User: The target is a DUF1819 family protein from Synergistaceae.

Target sequence: MPKTDYSARMVSKPFWFIEFKKVMMLLDKSVNYDEIKRISLEENLFGVPKIYRAKEIYNTVSRRAKSLDRRTINLFCSTDLSSSKALALLAVMKTDRLFFEFMYEVYREKIILGDEILDESDINIYMKNKQSQSDKVASWEDCTIKKLVNSYFNFLSDSGFILREGKVNKITPPILANEVEQHLLGLGMKNYLQAITGAR

Starting binder sequence: QEVEIDDDTFFDMLDELADLIQSLAKKNPKARKNIIALHASLLGEPEEDFEGFFETEDVSHDLDVFSEEEVQRIYQLVKKYQ

Predicted complex (target, then binder):
């Protein structure tokens, strides 16, 4: 069981839901990763002007997709939009430990306590706590931390987990389709489901 | 036939290399210039496209577009300055 260390990669890696969906749809049709990579780079699947940008997107969204089992990929492609976005964010949590821990320790806690607002200070306090726990996170400059905080809001907004209204970020946890929720429970992914739904 | 480093291990290695590069580039302008030149060369792009490369502090995302062989070349360049 290898564990990823904490990463600041999210500062430059967007949620990329549309791009992720394109890869997932091909996987659902049993196209293998080598062919999806070829399509990404040679046929410009993602519609970007530079090949290395297509490679960046492919590497990121394929890594997220590889974190998911076959049944989850099929469910993603057949379920409603809200559930599909939640599954995409699940894949992010499975591939980014710092973001998963934020969802479990902060986002989930807000839901449990009935707090409707996610403030920048909530994420800043979280980052300071992680800096005290990890030499790697402590080594990051303040501008990196600021960019991570902004990235967290962007991921949550793009996935529908918050609603931005001016400077206020309202917490809007998704309601998962029953089949999706039951599948995740059957896989033993309880802490990820708790992070998404706010369940104890 | 199975000796492929898994994605998680590879990305952890890239993050560590990115931290080394960031630290080195701030302390050593010659190293910074050579790392930018190698990065641009590997991508087939002009060096001008990477102006401000280290000012963004996002070096790790730029490394994940490289193969393991290309990452090794970047690593060897970094070692020359340590």
């Amino acid at each position: 069981m290898p564990k990823t260390d904490y990463s600041a990669r999210m500062v430059s890696k967007p949620f990329w839901f549309i791009e992720f969906k394109k890869v997932m749809m091909l996987l659902d049709k049993s196209v293998n990763y080598d062919e999806i990579k070829r399509i990404s780079l040679e046929e410009n699947l993602f519609g970007v002007p530079k090949i290395y940008r297509a490679k960046e997107i492919y590497n990121t969204v394929s890594r997220r997709a590889k974190s998911l089992d076959r049944r989850t990929i099929n469910l993603f492609c057949s379920t409603d939009l809200s559930s599909s976005k939640a599954l995409a964010l699940l894949a992010v949590m499975k591939t980014d430990r710092l973001f998963f821990e934020f969802m479990y320790e902060v986002y989930r806690e807000k839901i449990i306590l009935g707090d409707e607002i996610l403030d920048e200070s909530d994420i800043n306090i979280y980052m300071k706590n992680k800096q005290s726990q990890s030499d790697k996170v402590a080594s990051w400059e303040d501008c990196t931390i600021k960019k991570l905080v902004n990235s967290y809001f962007n991921f949550l907004s793009d996935s529908g987990f918050i609603l931005r209204e001016g400077k206020v970020n309202k917490i809007t946890p998704p309601i998962l389709a029953n089949e999706v929720e039951q599948h995740l429970l059957g896989l033993g992914m309880k802490n990820y489901l708790q992070a998404i739904t706010g369940a104890r | 036939q199975e000796v492929e480093i898994d994605d998680d291990t590879f990305f952890d290695m890239l993050d560590e290399l990115a931290d080394l590069i960031q630290s080195l580039a701030k302390k050593n302008p010659k190293a910074r210039k050579n790392i930018i030149a190698l990065h641009a060369s590997l991508l087939g792009e002009p060096e001008e496209d990477f102006e401000g490369f280290f000012e963004t502090e996002d070096v790790s995302h730029d490394l994940d577009v490289f193969s393991e062989e290309e990452v090794q070349r970047i690593y060897q360049l970094v070692k020359k300055y340590q």

Advisor: All structures and outcomes discussed here come from a computational model, so they are plausible predictions that remain untested.

User: What does L43Q do to the binder?

Advisor: It gives a predicted loss. L43, in the binder's second helix, rests against the target's Y52, and with glutamine there the model finds no reliable binding arrangement. A polar amide is probably a poorer partner than leucine for that aromatic ring. The starting binder remains the best design so far.

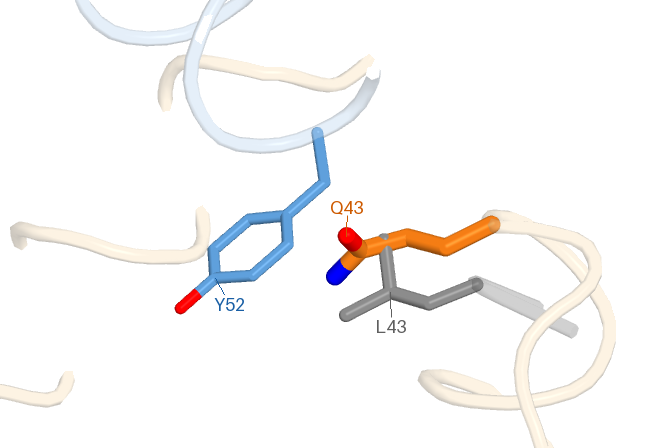
L43Q beside the target's Y52, with the old side chain in gray, the new one in orange and target residues in blue. Dashes in these pictures mark polar contacts in a single prediction; the text counts only contacts that most of the models share.

User: How about E70M?

Advisor: The prediction is a loss, so the mutation is dropped. E70 sits in the binder's third helix and has no consistent contact with the target, yet the methionine mutant cannot be placed with confidence. The contacts do not explain why.

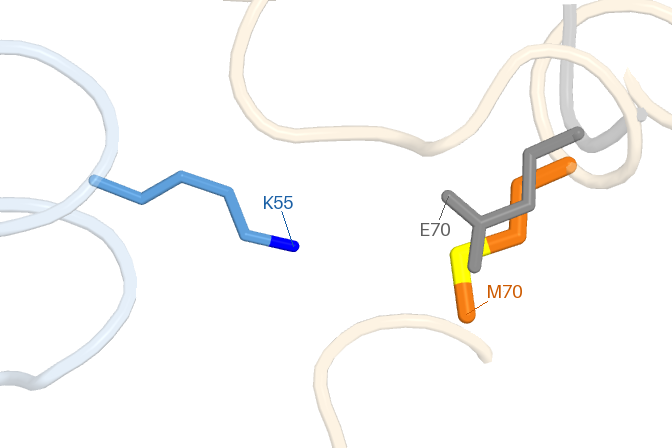
E70M and the target's K55.

User: What happens with F11H/E45G/E70K?

Advisor: This mutant also shows a predicted loss and is set aside. In the starting binder, F11 in the first helix lies against the target's R9 and R63, while the loop residue E45 forms a salt bridge with the target's K50 and touches its Y52. Glycine removes that side chain, histidine makes position 11 more polar, and E70K reverses a charge. No dependable complex emerges, and the blame cannot be assigned to any one mutation.

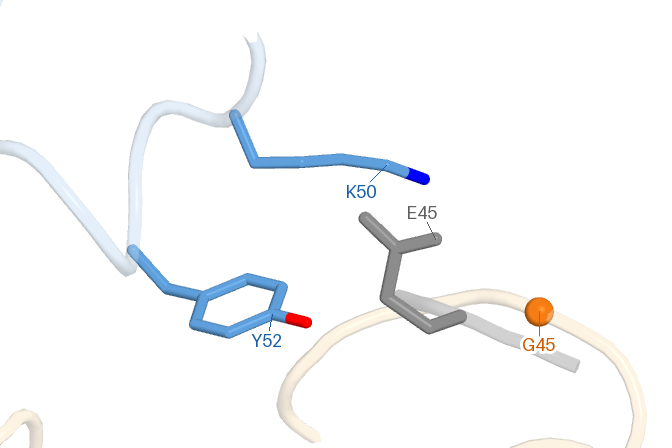
E45G near the target's K50 and Y52, overlaid on the earlier design's pose.

User: And D15F/E57L/D58Y?

Advisor: A loss is predicted, and none of these is kept. The binder's D15, in the first helix, hydrogen-bonds to the target's S7 and forms salt bridges with its R9 and K136. In the binder's long loop, E57 touches the target's C143 near the like-charged E141, and D58 touches the target's V11. The mutant's placement is uncertain. Losing D15's polar partners may outweigh any relief of repulsion at position 57, though the effects are not separated.

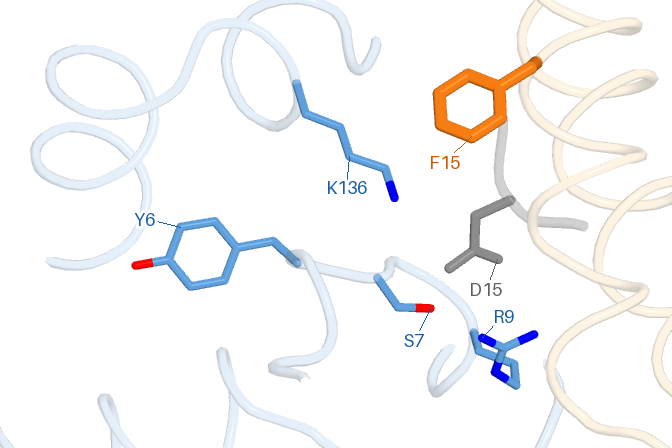
D15F among the target's Y6, S7, R9 and K136, overlaid on the earlier design's pose.

User: What does E45L do by itself?

Advisor: It leads to a predicted loss and is discarded. Leucine could in principle cover the target's Y52, but it cannot replace glutamate's salt bridge with the target's K50, and the binder no longer settles convincingly. That suggests the charge matters here.

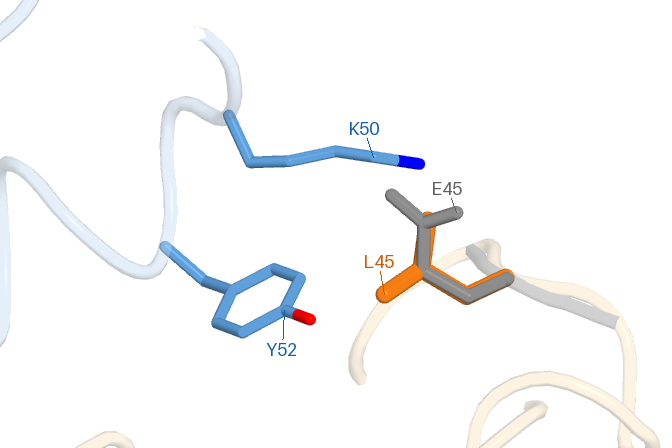
E45L with the target's K50 and Y52, overlaid on the earlier design's pose.

User: How does D15S fare?

Advisor: The model predicts a loss, leaving the starting binder as the best design so far. Serine can still form hydrogen bonds, but it lacks the charge that pairs with the target's R9 and K136, and no trustworthy pose results. As with phenylalanine in the earlier mutant, the missing carboxylate is a likely cause.

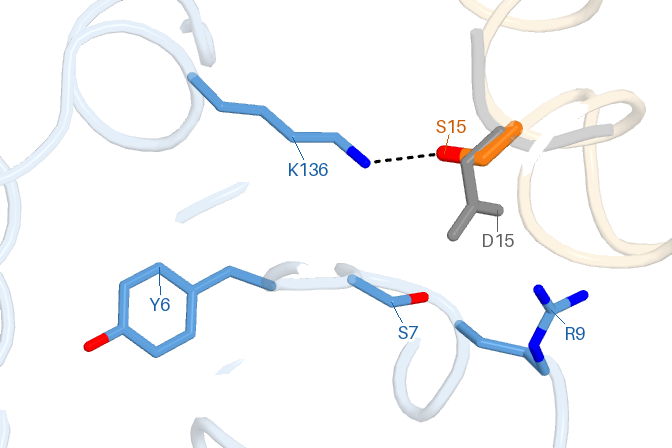
D15S among the target's Y6, S7, R9 and K136.

User: What about F11M?

Advisor: That brings a predicted gain and becomes the best design so far. Methionine keeps phenylalanine's packing against the target's R9 and R63 and adds a hydrogen bond to R9 involving the backbone. A flexible, unbranched side chain may fit between these long arginines more easily than a rigid ring. Elsewhere, the binder's E57 loses contact with the target's C143.

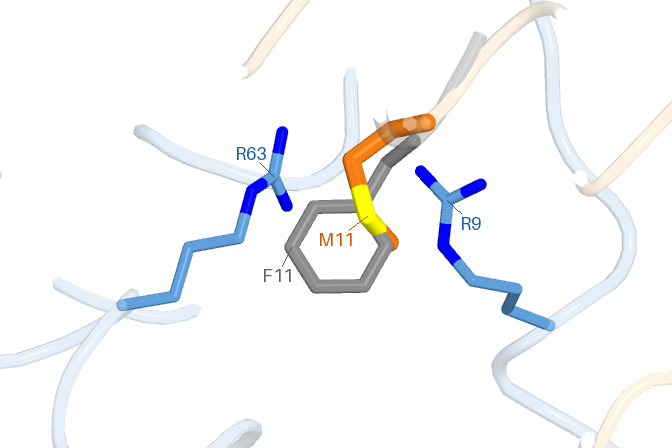
F11M with the target's R9 and R63.

User: What does adding A18F do?

Advisor: The result is a predicted gain, and F18 is carried forward. Alanine at this spot in the first helix makes no lasting contact, whereas phenylalanine reaches the target's A8, R9 and V11, probably filling a vacant, largely nonpolar space.

The binder also shifts. Its L14 now meets the target's R9, its D15 presses against the target's S7, and its E57 pairs with the target's K146. In exchange, M11 stops packing against R9 and D15 loses its salt bridge to K136.

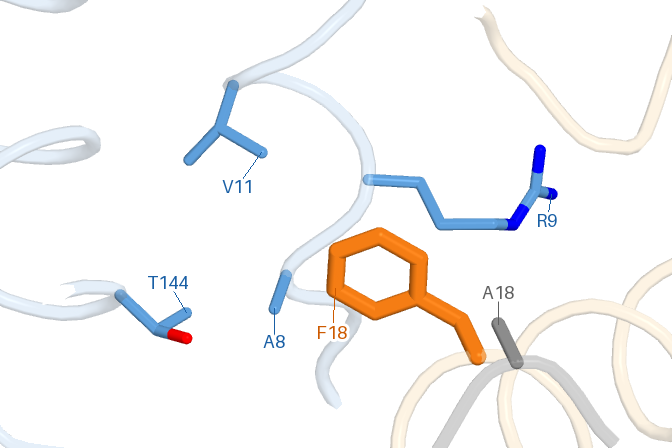
A18F with the target's A8, R9, V11 and T144.

User: And H61L?

Advisor: It earns a predicted gain, making F11M/A18F/H61L the best design so far. By this stage the loop histidine only grazes the target's S12, R53 and E56. Leucine settles against the target's Y52 and E56, and the binder's V65 regains a backbone hydrogen bond to the target's K55. As at position 43, a nonpolar side chain seems to suit the tyrosine.

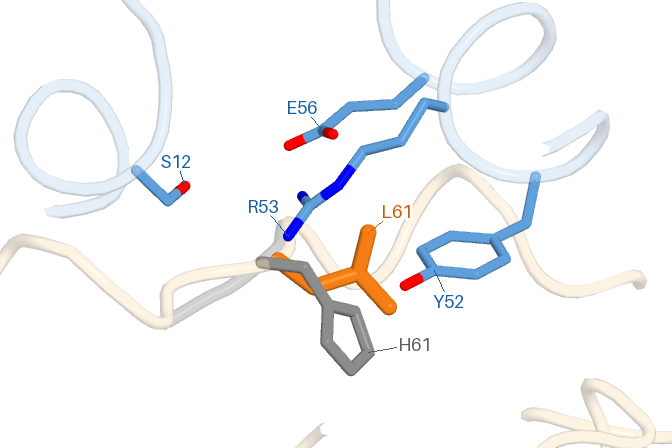
H61L with the target's S12, Y52, R53 and E56.

User: How does L14I/D19M/S23Y turn out?

Advisor: It suffers a large predicted loss and is not kept. All three positions lie in the first helix. I14 still touches the target's R9, as leucine does. M19 exchanges aspartate's hydrogen bond to the target's W140 for packing against A8, W140 and T144, and Y23 leans on the target's E141 without serine's hydrogen bond.

Other contacts disappear: binder M11 with target R63, binder F18 with target A8, and binder K26's packing with target E141. The new side chains may unseat the helix, but no single culprit is identified.

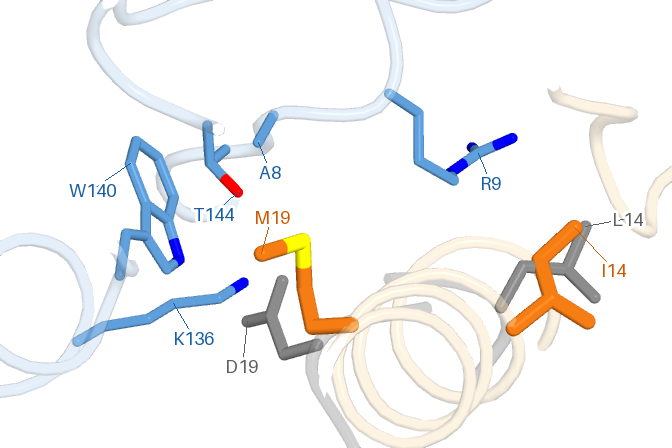
D19M and L14I with the target's A8, R9, K136, W140 and T144.

User: What is the effect of F50Y/F54M/D62F?

Advisor: The predicted loss is large, so these loop mutations are dropped. In the best design so far, F50 lies against the target's Y52, F54 just brushes its K147, and D62 forms salt bridges with its R9 and K13. The mutant has no well-defined placement. Putting a ring in place of an acid between basic residues is a plausible cause, although the other mutations could contribute.

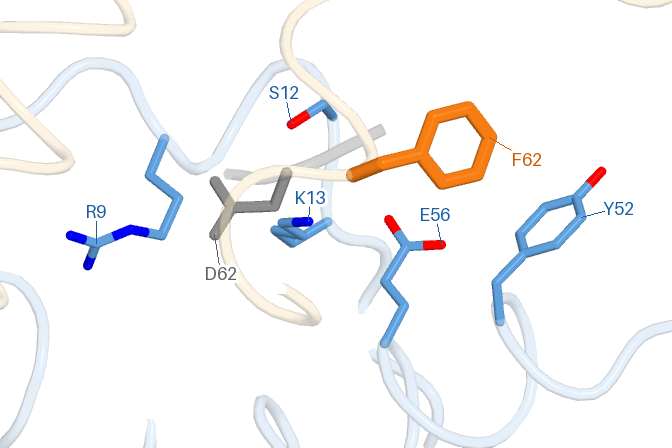
D62F with the target's R9, S12, K13, Y52 and E56.

User: What does S60E do?

Advisor: The prediction is essentially unchanged, and serine stays. In the binder's loop, S60 touches the target's S12 and makes a backbone hydrogen bond with its R53. Glutamate gives up that bond but contacts the target's V11, S12 and K147, forming a salt bridge with the lysine. The binder's F54 and D64 also pick up the target's C143 and K13, respectively. The additions may merely offset what is lost.

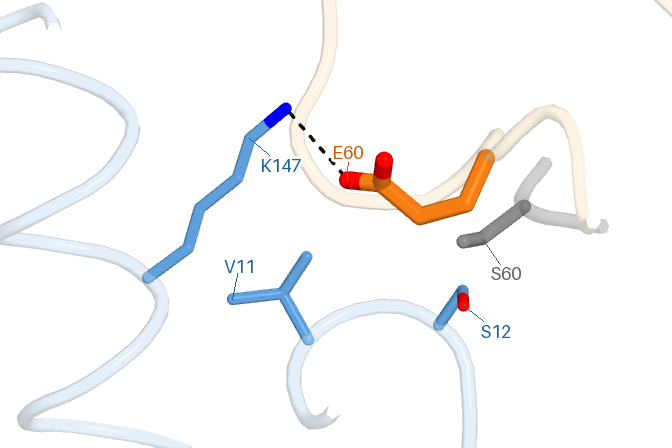
S60E with the target's V11, S12 and K147.

User: And K26Q?

Advisor: It yields neither a predicted gain nor a loss, so it is not adopted. Glutamine in the first helix still touches the target's E141 but loses lysine's salt bridge to it. Meanwhile, the binder's V59 and S60 gain hydrogen bonds with the target's K147, and S60 reaches its V11. The salt bridge appears dispensable, or else those loop contacts compensate.

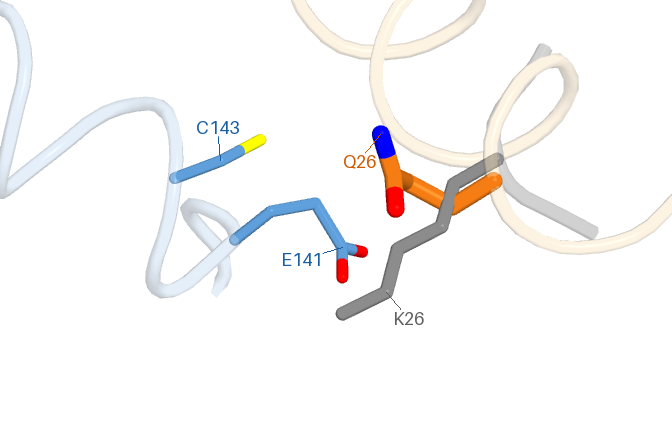
K26Q with the target's E141 and C143.

User: What comes of D19V/D64H/V65Q?

Advisor: A large loss is predicted, and the best design so far stands. Beforehand, the binder's D19 hydrogen-bonds to the target's W140. Its loop residues D64 and V65 make backbone hydrogen bonds with the target's N59 and K55, respectively, and V65 touches the target's E56. The model cannot dock the mutant reliably. New side chains might disturb the loop shape those bonds need, but D19V could also be responsible.

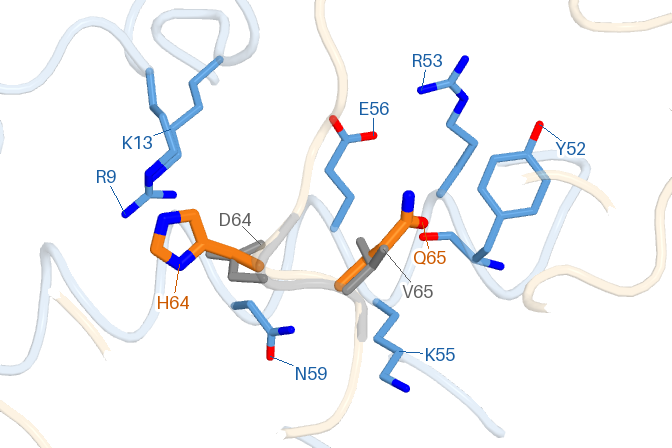
D64H and V65Q with the target's R9, K13, Y52, R53, K55, E56 and N59, overlaid on the earlier design's pose.

User: How about M11Q/D19P/S60P?

Advisor: Together they produce a predicted gain and become the best design so far. Q11, flexible and unbranched like methionine, keeps the contact with the target's R63 and hydrogen-bonds to its R9. P19 rests against the target's W140 in place of aspartate's hydrogen bond, even though proline often strains a helix. P60 trades the backbone bond to the target's R53 for contact with its V11, retains S12, and may stiffen the loop.

The binder's V59 now meets the target's S12 and P14, and its K27 takes over from K26 in pairing with the target's E141. No mutation can be credited individually.

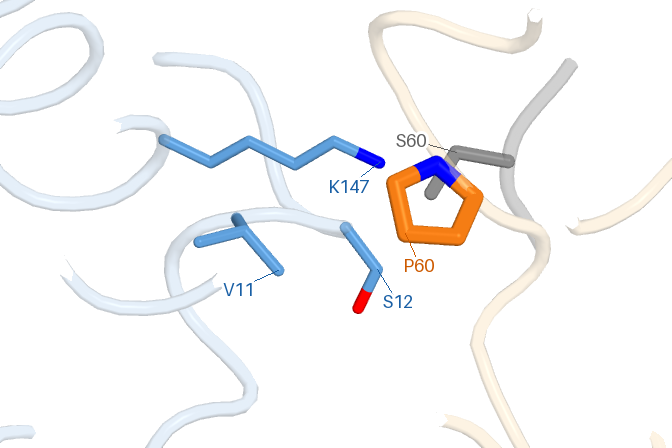
S60P with the target's V11, S12 and K147.

User: Which design is best overall?

Advisor: It is the one carrying F11Q/A18F/D19P/S60P/H61L, with a large predicted gain over the start and a confidently modelled interface.

Final binder sequence: QEVEIDDDTFQDMLDELFPLIQSLAKKNPKARKNIIALHASLLGEPEEDFEGFFETEDVPLDLDVFSEEEVQRIYQLVKKYQ

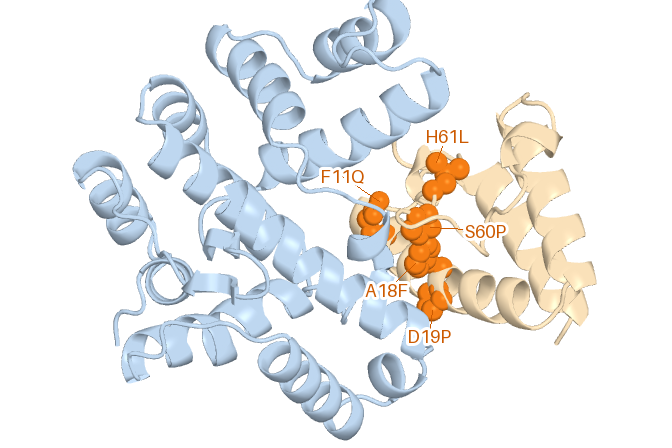
The whole final complex, with the target in pale blue, the binder in pale orange and side chains that differ from the start as orange spheres.

User: What does this target want from a binder?

Advisor: Along the binder's first helix, the predictions favor a flexible side chain at 11 beside the target's R9 and R63, an acid at 15 for its S7 and R9, and a large nonpolar residue at 18 over its A8, R9 and V11. Around the target's Y52, they favor leucines at binder positions 43 and 61, with glutamate at 45 to pair with the target's K50.

Support is less direct for the binder's F50, D62, D64 and V65, and for prolines at 19 and 60, because these change only in combinations. Binder positions 26 and 60 tolerate some variation, and an extra salt bridge alone does not ensure a predicted gain.

The predictions argue against removing the acids at 15 and 45, making position 43 polar, or assuming that a residue without steady contacts, such as the binder's E70, is free to change.